# An antibody on the flank of an acyl carrier protein

The surface this antibody Fv covers is a run of loops and short helical turns on an actinomycete acyl carrier protein. It is rich in aspartate and glutamate, with proline, glycine and threonine in between. All the structures here are models, and the changes in binding are estimates drawn from them, untested by experiment.

Target: MSSPPAEERVDRILAIARRILAEPGITADDELTEHGGTSLSIVRIVAETSRTLHLDINPRDLDGTVTVRNLARVATAAA

Starting antibody: VH: QVQLQESGPGLVAPSQSLSITCTVSGFSLTRYKVNWVRQPPGKGLEWLGMIASTGKTNYNSALKSRLSISKDNSKSQVFLKMNSLHTDDTARYYCARAVRAAGDYWGQGTTVTVSS VL: DIVLTQSPASLSASVGETVTITCRASGNIKGLVAWYQQKQGKSPQLLVYYASRLADGVPSRFSGSGSGTQYSLKINSLQPDDFGSYYCQHIGEISTFGGGTKLEIK

Computed backbone of the complex, before any changes:
């Protein structure tokens, strides 16, 4: 299975975000801009999630706080 | 210019409830989590709990049944409530902003005395 | 919850000495450790986070190290302003503090 099941997505995307931001202490409920997250960093997280987890995230589907939990919530399995 | 300021009742009777307000400025509660920490007189720091930017809370397991943390993002206020007070709840109560998972700015703290 | 055991509970040292304070965790905390200084009557101040990263404005004579269950704070060339209490903290989703170390002038 190349796309993780929904219950694993938070943890898998969190691992990507921690690595890309170099912030091992962030949690799924932290707003990513407080941890160095920029538009470019968010794009990198989305791209790596697509490349390694085969999950599509459209950033326009996020309303409000940018967190790993919200990224996982709006993620859909790629075809 | 980041500031946190705790405001609490000072003196509270045993068995009553404690309510403390943390008013913050210089940052948004939608972007940062806030920790609550207390320190009994002459003793060490004890973590009470936190509220994340999303509103998710975590609590010290020993105190969880008596604690409630909430916030109002638009008023820049975080609230701590503790029920069923005992005299050993006497402490200085702090709120602290968490950045990189650690408390980088702290309020001055407010002293709460639980006494008959 | 993780239990942090700090040692020593108190320590006397002279200005100019080097001291080390240790923090042992009851389980692997993966470098999620912060260190704080607290002077009498004041709020804690962050020194180190993620085990070894200095907080902004903290002098380089402070350093943190460790991994797994064992962590240390080292203070080189103690200054008069360094005397006070020191705490380690597990900065996980459920957090705990160590019992503290009081550093006194000899």
């Amino acid at each position: 299975m190349s796309s993780p099941p929904a219950e694993e997505r938070v943890d898998r995307i969190l691992a990507i975000a921690r690595r890309i931001l170099a912030e091992p202490g962030i949690t799924a409920d932290d707003e990513l801009t407080e941890h160095g997250g920029t538009s470019l960093s968010i794009v990198r997280i989305v791209a790596e999630t697509s490349r390694t987890l085969h999950l599509d995230i459209n950033p326009r589907d996020l309303d409000g706080t940018v967190t790993v939990r919200n990224l996982a919530r709006v993620a859909t399995a790629a075809a | 210019q980041v500031q946190l300021q705790e405001s609490g009742p000072g003196l509270v009777a045993p068995s009553q409830s404690l309510s403390i307000t943390c008013t913050v400025s210089g940052f948004s509660l939608t972007r940062y989590k806030v920790n609550w920490v207390r320190q009994p007189p002459g003793k060490g720091l004890e973590w009470l709990g936190m509220i994340a930017s999303t509103g998710k809370t975590n609590y010290n397991s020993a105190l969880k049944s008596r604690l409630s943390i909430s916030k109002d993002n638009s008023k820049s206020q975080v609230f701590l409530k503790m029920n069923s007070l005992h005299t050993d709840d006497t402490a200085r109560y702090y709120c602290a902003r968490a950045v990189r998972a650690a408390g980088d700015y702290w309020g001055q703290g407010t002293t709460v005395t639980v006494s008959s | 919850d993780i239990v942090l055991t700090q040692s020593p509970a108190s320590l006397s040292a002279s200005v100019g000495e080097t001291v080390t304070i240790t923090c042992r965790a009851s389980g692997n905390i993966k470098g999620l450790v912060a260190w704080y200084q607290q002077k009498q009557g004041k709020s804690p101040q962050l020194l180190v986070y993620y085990a070894s990263r200095l907080a902004d404005g903290v002098p380089s004579r402070f350093s943190g190290s460790g991994s797994g269950t064992q962590y240390s704070l080292k203070i080189n060339s103690l200054q008069p302003d360094d005397f006070g209490s020191y705490y380690c903290q597990h900065i996980g989703e459920i957090s705990t503090f160590g019992g503290g170390t009081k550093l006194e002038i000899k």

Numbering runs sequentially along each chain. Antibody residues carry a VH or VL label, and unlabeled residues belong to the target. At the start, VH lies mainly over D29 to E34 and VL over A22 to T27. Each step edits the working design, meaning the best so far, and is compared with it.

## The VH loops over D29 to E34

Step 1 combines VH Y32→P in CDR1, A52→Y in CDR2 and D104→R in CDR3. The old tyrosine rests against E34, the alanine grazes D29, and the aspartate has no lasting target contact. The result is a large predicted gain, and it becomes the working design.

VH P32 still meets E34, while VH Y52 hydrogen-bonds to T27 and lies across D29 and D30. VH S53 and T54 give up their hydrogen bonds to D29. VH K56 gains a salt bridge to D29, though close to the like-charged R69, and VH R97 gains one to E34. VH R104 stays off the target, but its charge may suit this acidic surface. The credit cannot yet be divided.

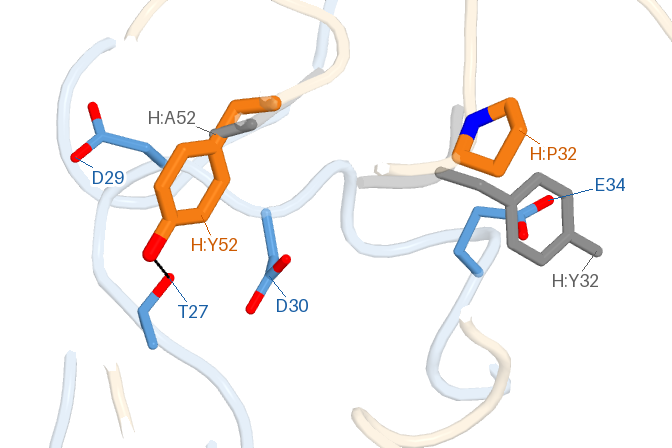
VH A52→Y and Y32→P with target T27, D29, D30 and E34, with old side chains in gray, new ones in orange and target residues in blue. Here and below, any dashes link polar atoms that lie close in one sampled model; the discussion ignores those that don't recur across predictions.

Step 2 is VH R31→L, replacing an arginine that leans on E31 and E34. The ranking is essentially unchanged, and the edit is not kept. Leucine only brushes E34, which also loses its contacts with VH P32 and R97, while VH R100 gains a backbone hydrogen bond with H35. A positive charge here seems dispensable.

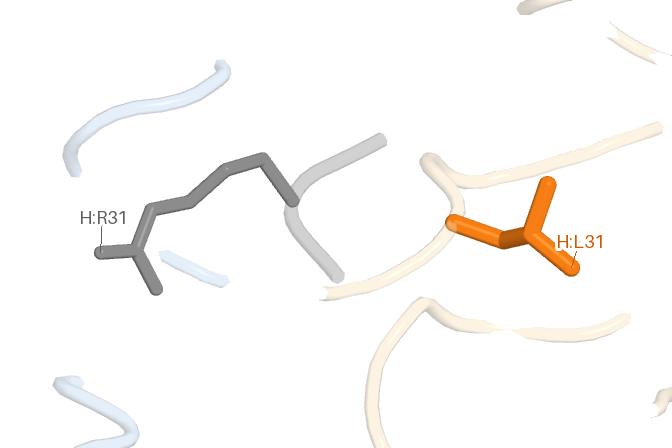
VH R31→L, with the old binder laid onto the new pose and no target residue near enough to draw.

Step 3 makes VH P32→A, where the proline sits against E34. This is predicted to diminish binding, so proline stays. Alanine makes no lasting contact. The ring probably supplies useful surface, and it may also stiffen the loop.

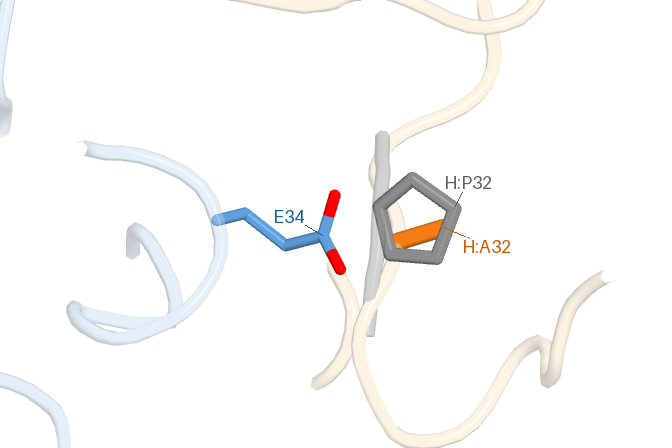
VH P32→A beside target E34.

Step 4 brings together VH R31→K, Y52→P and A101→S. The arginine touches E31 and E34, the tyrosine spans T27, D29 and D30, and the CDR3 alanine skims G25 and H35. The variant underperforms in silico and is dropped.

The lysine keeps the arginine's partners, and the serine hydrogen-bonds to the G25 backbone. VH P52 reaches only D29, where VH S53 and T54 regain contact and VH K56 loses its salt bridge. Losing the tyrosine is a plausible cause, though it is not isolated here.

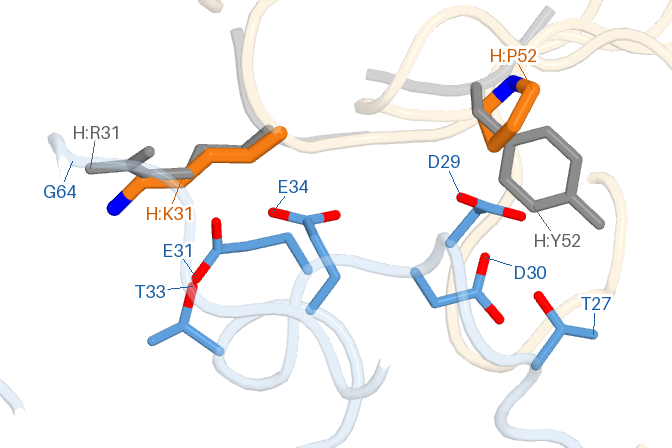
VH R31→K and Y52→P with target T27, D29, D30, E31, T33, E34 and G64.

## The CDR2 loops of both chains

Step 5 is VL Y50→S. This tyrosine lies along E23, P24 and G25 and hydrogen-bonds to E23, H35 and the G25 backbone. The predicted loss is large, and the edit is discarded. Serine just reaches E23, and new contacts from VH R100 to H35 and VL L32 to G25 do not compensate. The likely lesson is that a hydroxyl alone is insufficient: the ring both covers the loop and carries the hydroxyl to its partners.

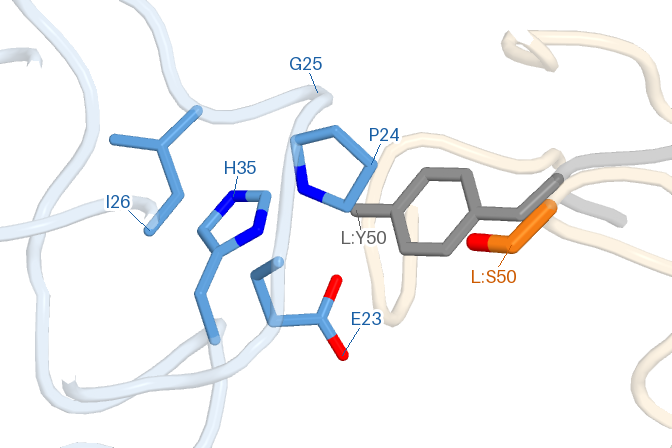
VL Y50→S with target E23, P24, G25, I26 and H35.

Step 6 reverses an earlier edit with VH Y52→A, removing the side chain over T27, D29 and D30. It ranks lower, so tyrosine remains. Alanine touches only D29. VH S53 and T54 recover their hydrogen bonds there, but the VH K56 salt bridge and the VH P32 contact with E34 disappear. This supports a real share for the tyrosine in step 1's gain.

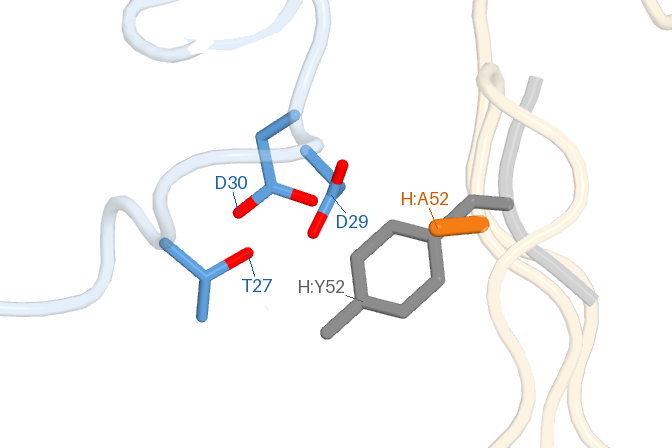
VH Y52→A with target T27, D29 and D30.

## VH CDR3 and the surrounding loops

Step 7 combines VH K33→R, VH R100→M and VL L32→F. The lysine forms a salt bridge with D30, the arginine lies against E23 and pairs with its charge, and the leucine contacts P24. The variant ranks far lower and is set aside. The model cannot place it reliably, so its contacts are unknown. Methionine cannot form the E23 salt bridge, but either of the bulkier replacements could also be responsible.

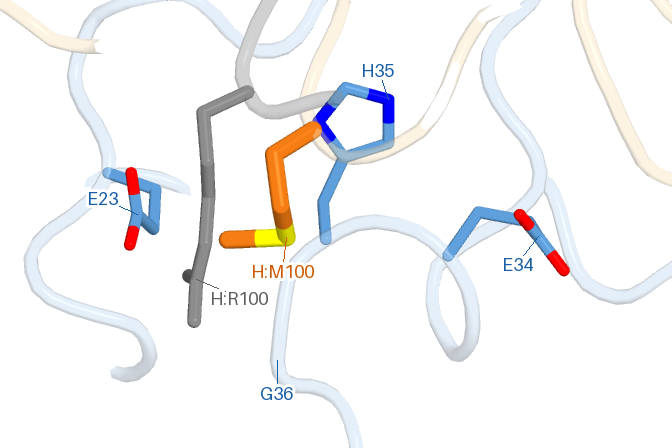
VH R100→M with target E23, E34, H35 and G36.

Step 8 makes VH P32→Y, S53→T and R100→Q. The proline meets E34, the serine grazes D29 and E31, and the arginine pairs with E23. This set is predicted to diminish binding sharply and is not kept. Again, no dependable binding arrangement emerges. Steps 7 and 8 both remove the charge at VH 100, which suggests that it matters without proving it.

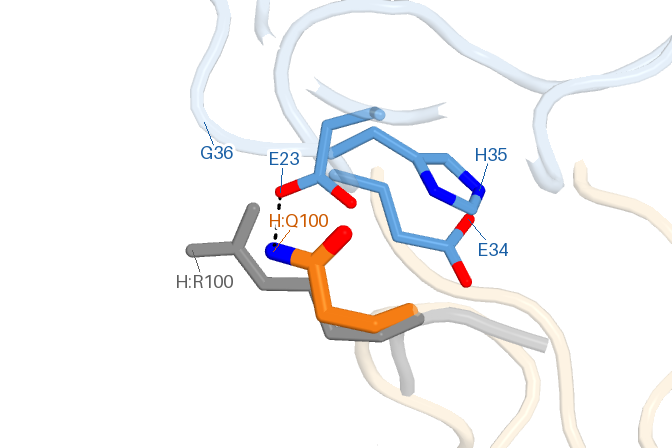
VH R100→Q with target E23, E34, H35 and G36.

Step 9 is VH A101→L, at the alanine that skims G25 and H35. It brings a large predicted loss, and alanine stays. The complex is too uncertain to read, but one reasonable inference is that leucine is too big for the space beside the target's loop.

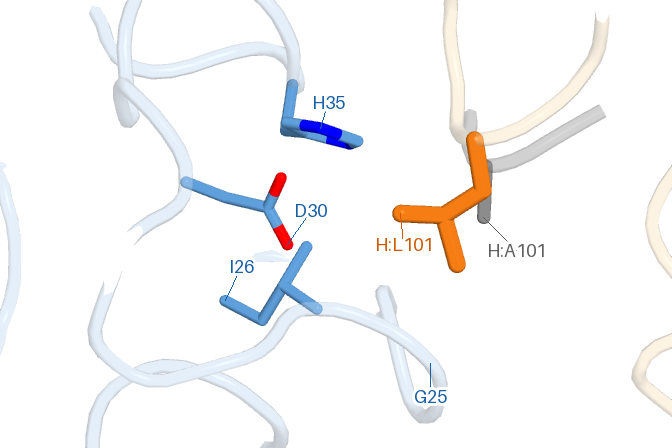
VH A101→L with target G25, I26, D30 and H35.

## VH 52 and VH 101

Step 10 tries VH Y52→R in place of the ring over T27, D29 and D30. It underperforms in silico and is dropped. Arginine keeps the T27 hydrogen bond and the D29 contact and adds a salt bridge to D30, while VH P32 slips off E34. Even between aspartates, charge apparently cannot stand in for the ring, perhaps because VH K33 already pairs with D30.

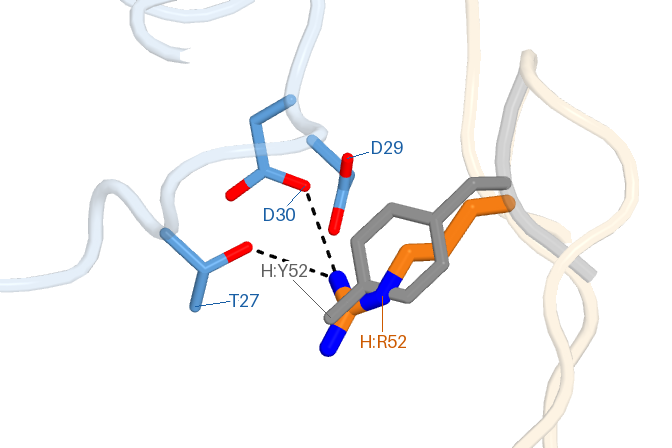
VH Y52→R with target T27, D29 and D30.

Step 11 is VH A101→T, again changing the light contact with G25 and H35. Predicted binding holds level, and the working design is unchanged. Threonine brushes the same residues. Together with the leucine result, this suggests room for a small branched side chain but little more.

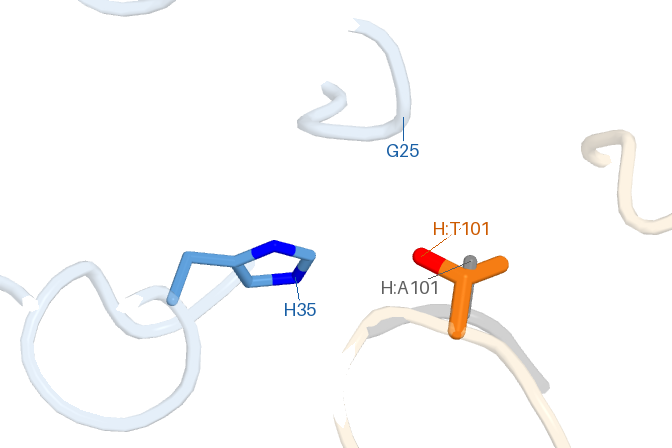
VH A101→T with target G25 and H35.

Step 12, VH Y52→F, removes the hydroxyl from the tyrosine that hydrogen-bonds to T27 and covers D29 and D30. The variant ranks about the same, and tyrosine is retained. Phenylalanine rests on D29 without the T27 bond or the D30 contact. Since alanine and arginine both rank lower, the aromatic ring seems to be what counts.

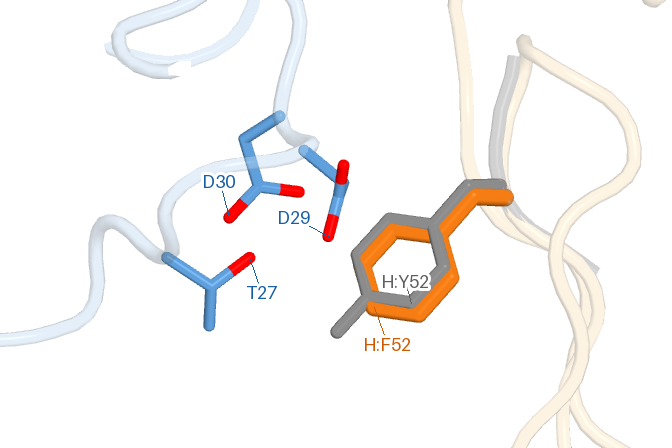
VH Y52→F with target T27, D29 and D30.

## Around the A22 to G25 loop

Step 13 combines VH A101→S, VL Y50→S and VL R53→S. The alanine skims G25 and H35, the tyrosine covers E23 to G25 and bonds to H35, and the arginine hydrogen-bonds to the A22 backbone. The variant ranks far lower and is discarded.

Neither VL serine holds a contact, VH S101 only brushes D30 and H35, and VL L32 shifts from P24 to G25. The tyrosine edit caused a large predicted loss alone in step 5, so the cost of the others cannot be judged.

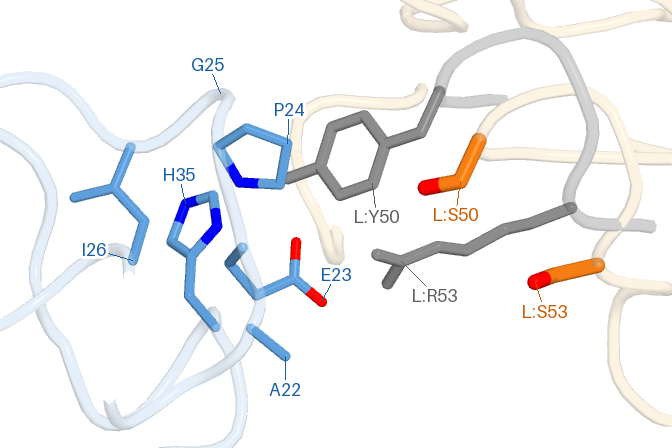
VL Y50→S and R53→S with target A22, E23, P24, G25, I26 and H35.

Step 14 is VL L32→V, shortening the CDR1 side chain that touches P24. It is predicted to boost binding and becomes the working design. Valine contacts both P24 and G25, so the shorter nonpolar group may let this turn settle closer. Elsewhere, VH T54 reaches T65, and VL E93 moves near the like-charged D29, a possible cost.

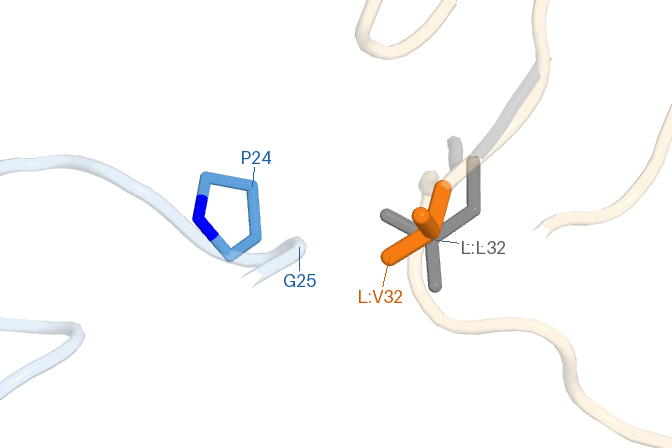
VL L32→V with target P24 and G25.

Step 15 makes VH R100→W, VL Y50→T and VL G92→E. The arginine pairs with E23, the tyrosine covers E23 to G25 and bonds to E23 and H35, and the CDR3 glycine grazes T27. The variant underperforms badly in silico and is dropped. Its placement is unreliable. It replaces both of these E23 partners and adds an acid facing an acidic surface, and any of those changes could contribute.

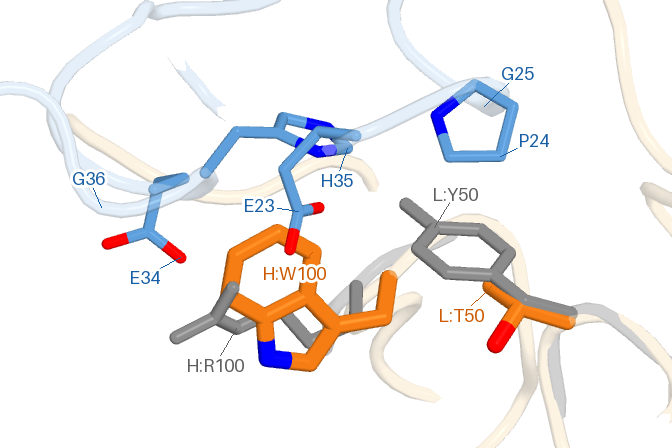
VH R100→W and VL Y50→T, laid onto the earlier design's pose, with target E23, P24, G25, E34, H35 and G36.

## VH 31 and positions off the contact surface

Step 16 combines VH R31→K, VH G103→P and VL S52→N. The arginine leans on E31 and E34, while the CDR3 glycine and CDR2 serine have no lasting target contact. The variant outperforms the working design in silico and replaces it.

The lysine keeps both contacts and adds a salt bridge to E31. VH A101 settles against G25, and VH T54 leaves T65. The proline and asparagine stay off the target, though proline may steady CDR3. No edit can be credited alone, especially as the lysine also appeared in step 4's lower-ranked variant.

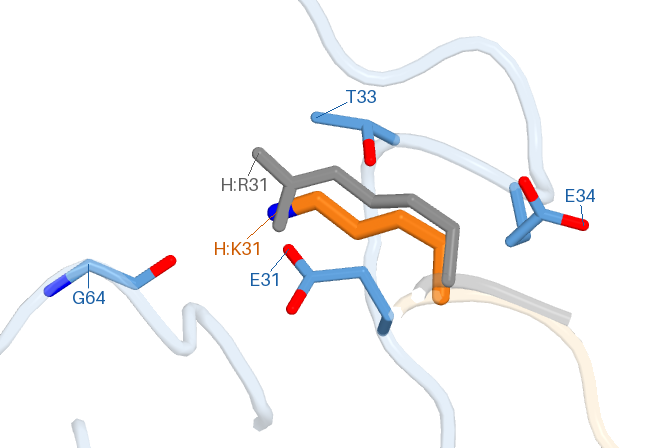
VH R31→K with target E31, T33, E34 and G64.

## What this surface asks of a binder

The design from step 16 is the best overall, with a confidently modeled interface and a large predicted gain over the start. It carries VH R31→K, Y32→P, A52→Y, G103→P and D104→R, plus VL L32→V and S52→N.

Final antibody: VH: QVQLQESGPGLVAPSQSLSITCTVSGFSLTKPKVNWVRQPPGKGLEWLGMIYSTGKTNYNSALKSRLSISKDNSKSQVFLKMNSLHTDDTARYYCARAVRAAPRYWGQGTTVTVSS VL: DIVLTQSPASLSASVGETVTITCRASGNIKGVVAWYQQKQGKSPQLLVYYANRLADGVPSRFSGSGSGTQYSLKINSLQPDDFGSYYCQHIGEISTFGGGTKLEIK

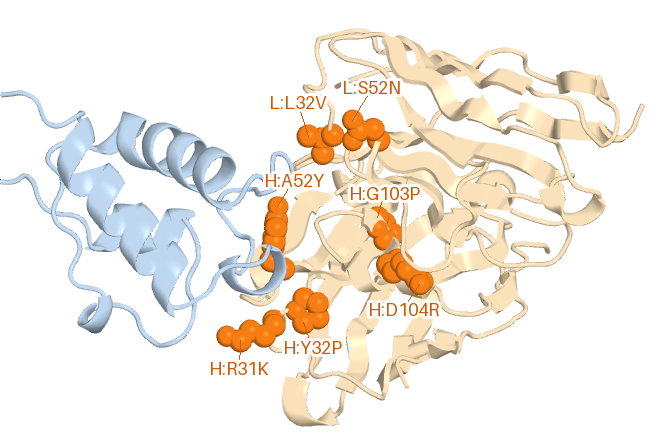
The final complex, with the target in pale blue, the binder in pale orange and side chains that differ from the start as orange spheres.

The predictions favor aromatic anchors: tyrosine at VL 50 over E23 to G25, and tyrosine or phenylalanine at VH 52 over D29. Around them, they favor compact side chains, with proline at VH 32 against E34, valine at VL 32 against P24 and G25, and alanine or threonine at VH 101.

The favored design also meets the target's acids with positive charges. VH K31 pairs with E31, VH K33 with D30, VH K56 with D29, VH R97 with E34, and VH R100 and VL R53 with E23. These pairings are mostly untested individually, and leucine is tolerated at VH 31, but every variant lacking VH R100 ranks far lower, always with other edits present.

The predictions argue against shrinking either aromatic anchor, trading the VH 52 ring for a charge, cutting VH 32 down to alanine, or putting a side chain as large as leucine at VH 101.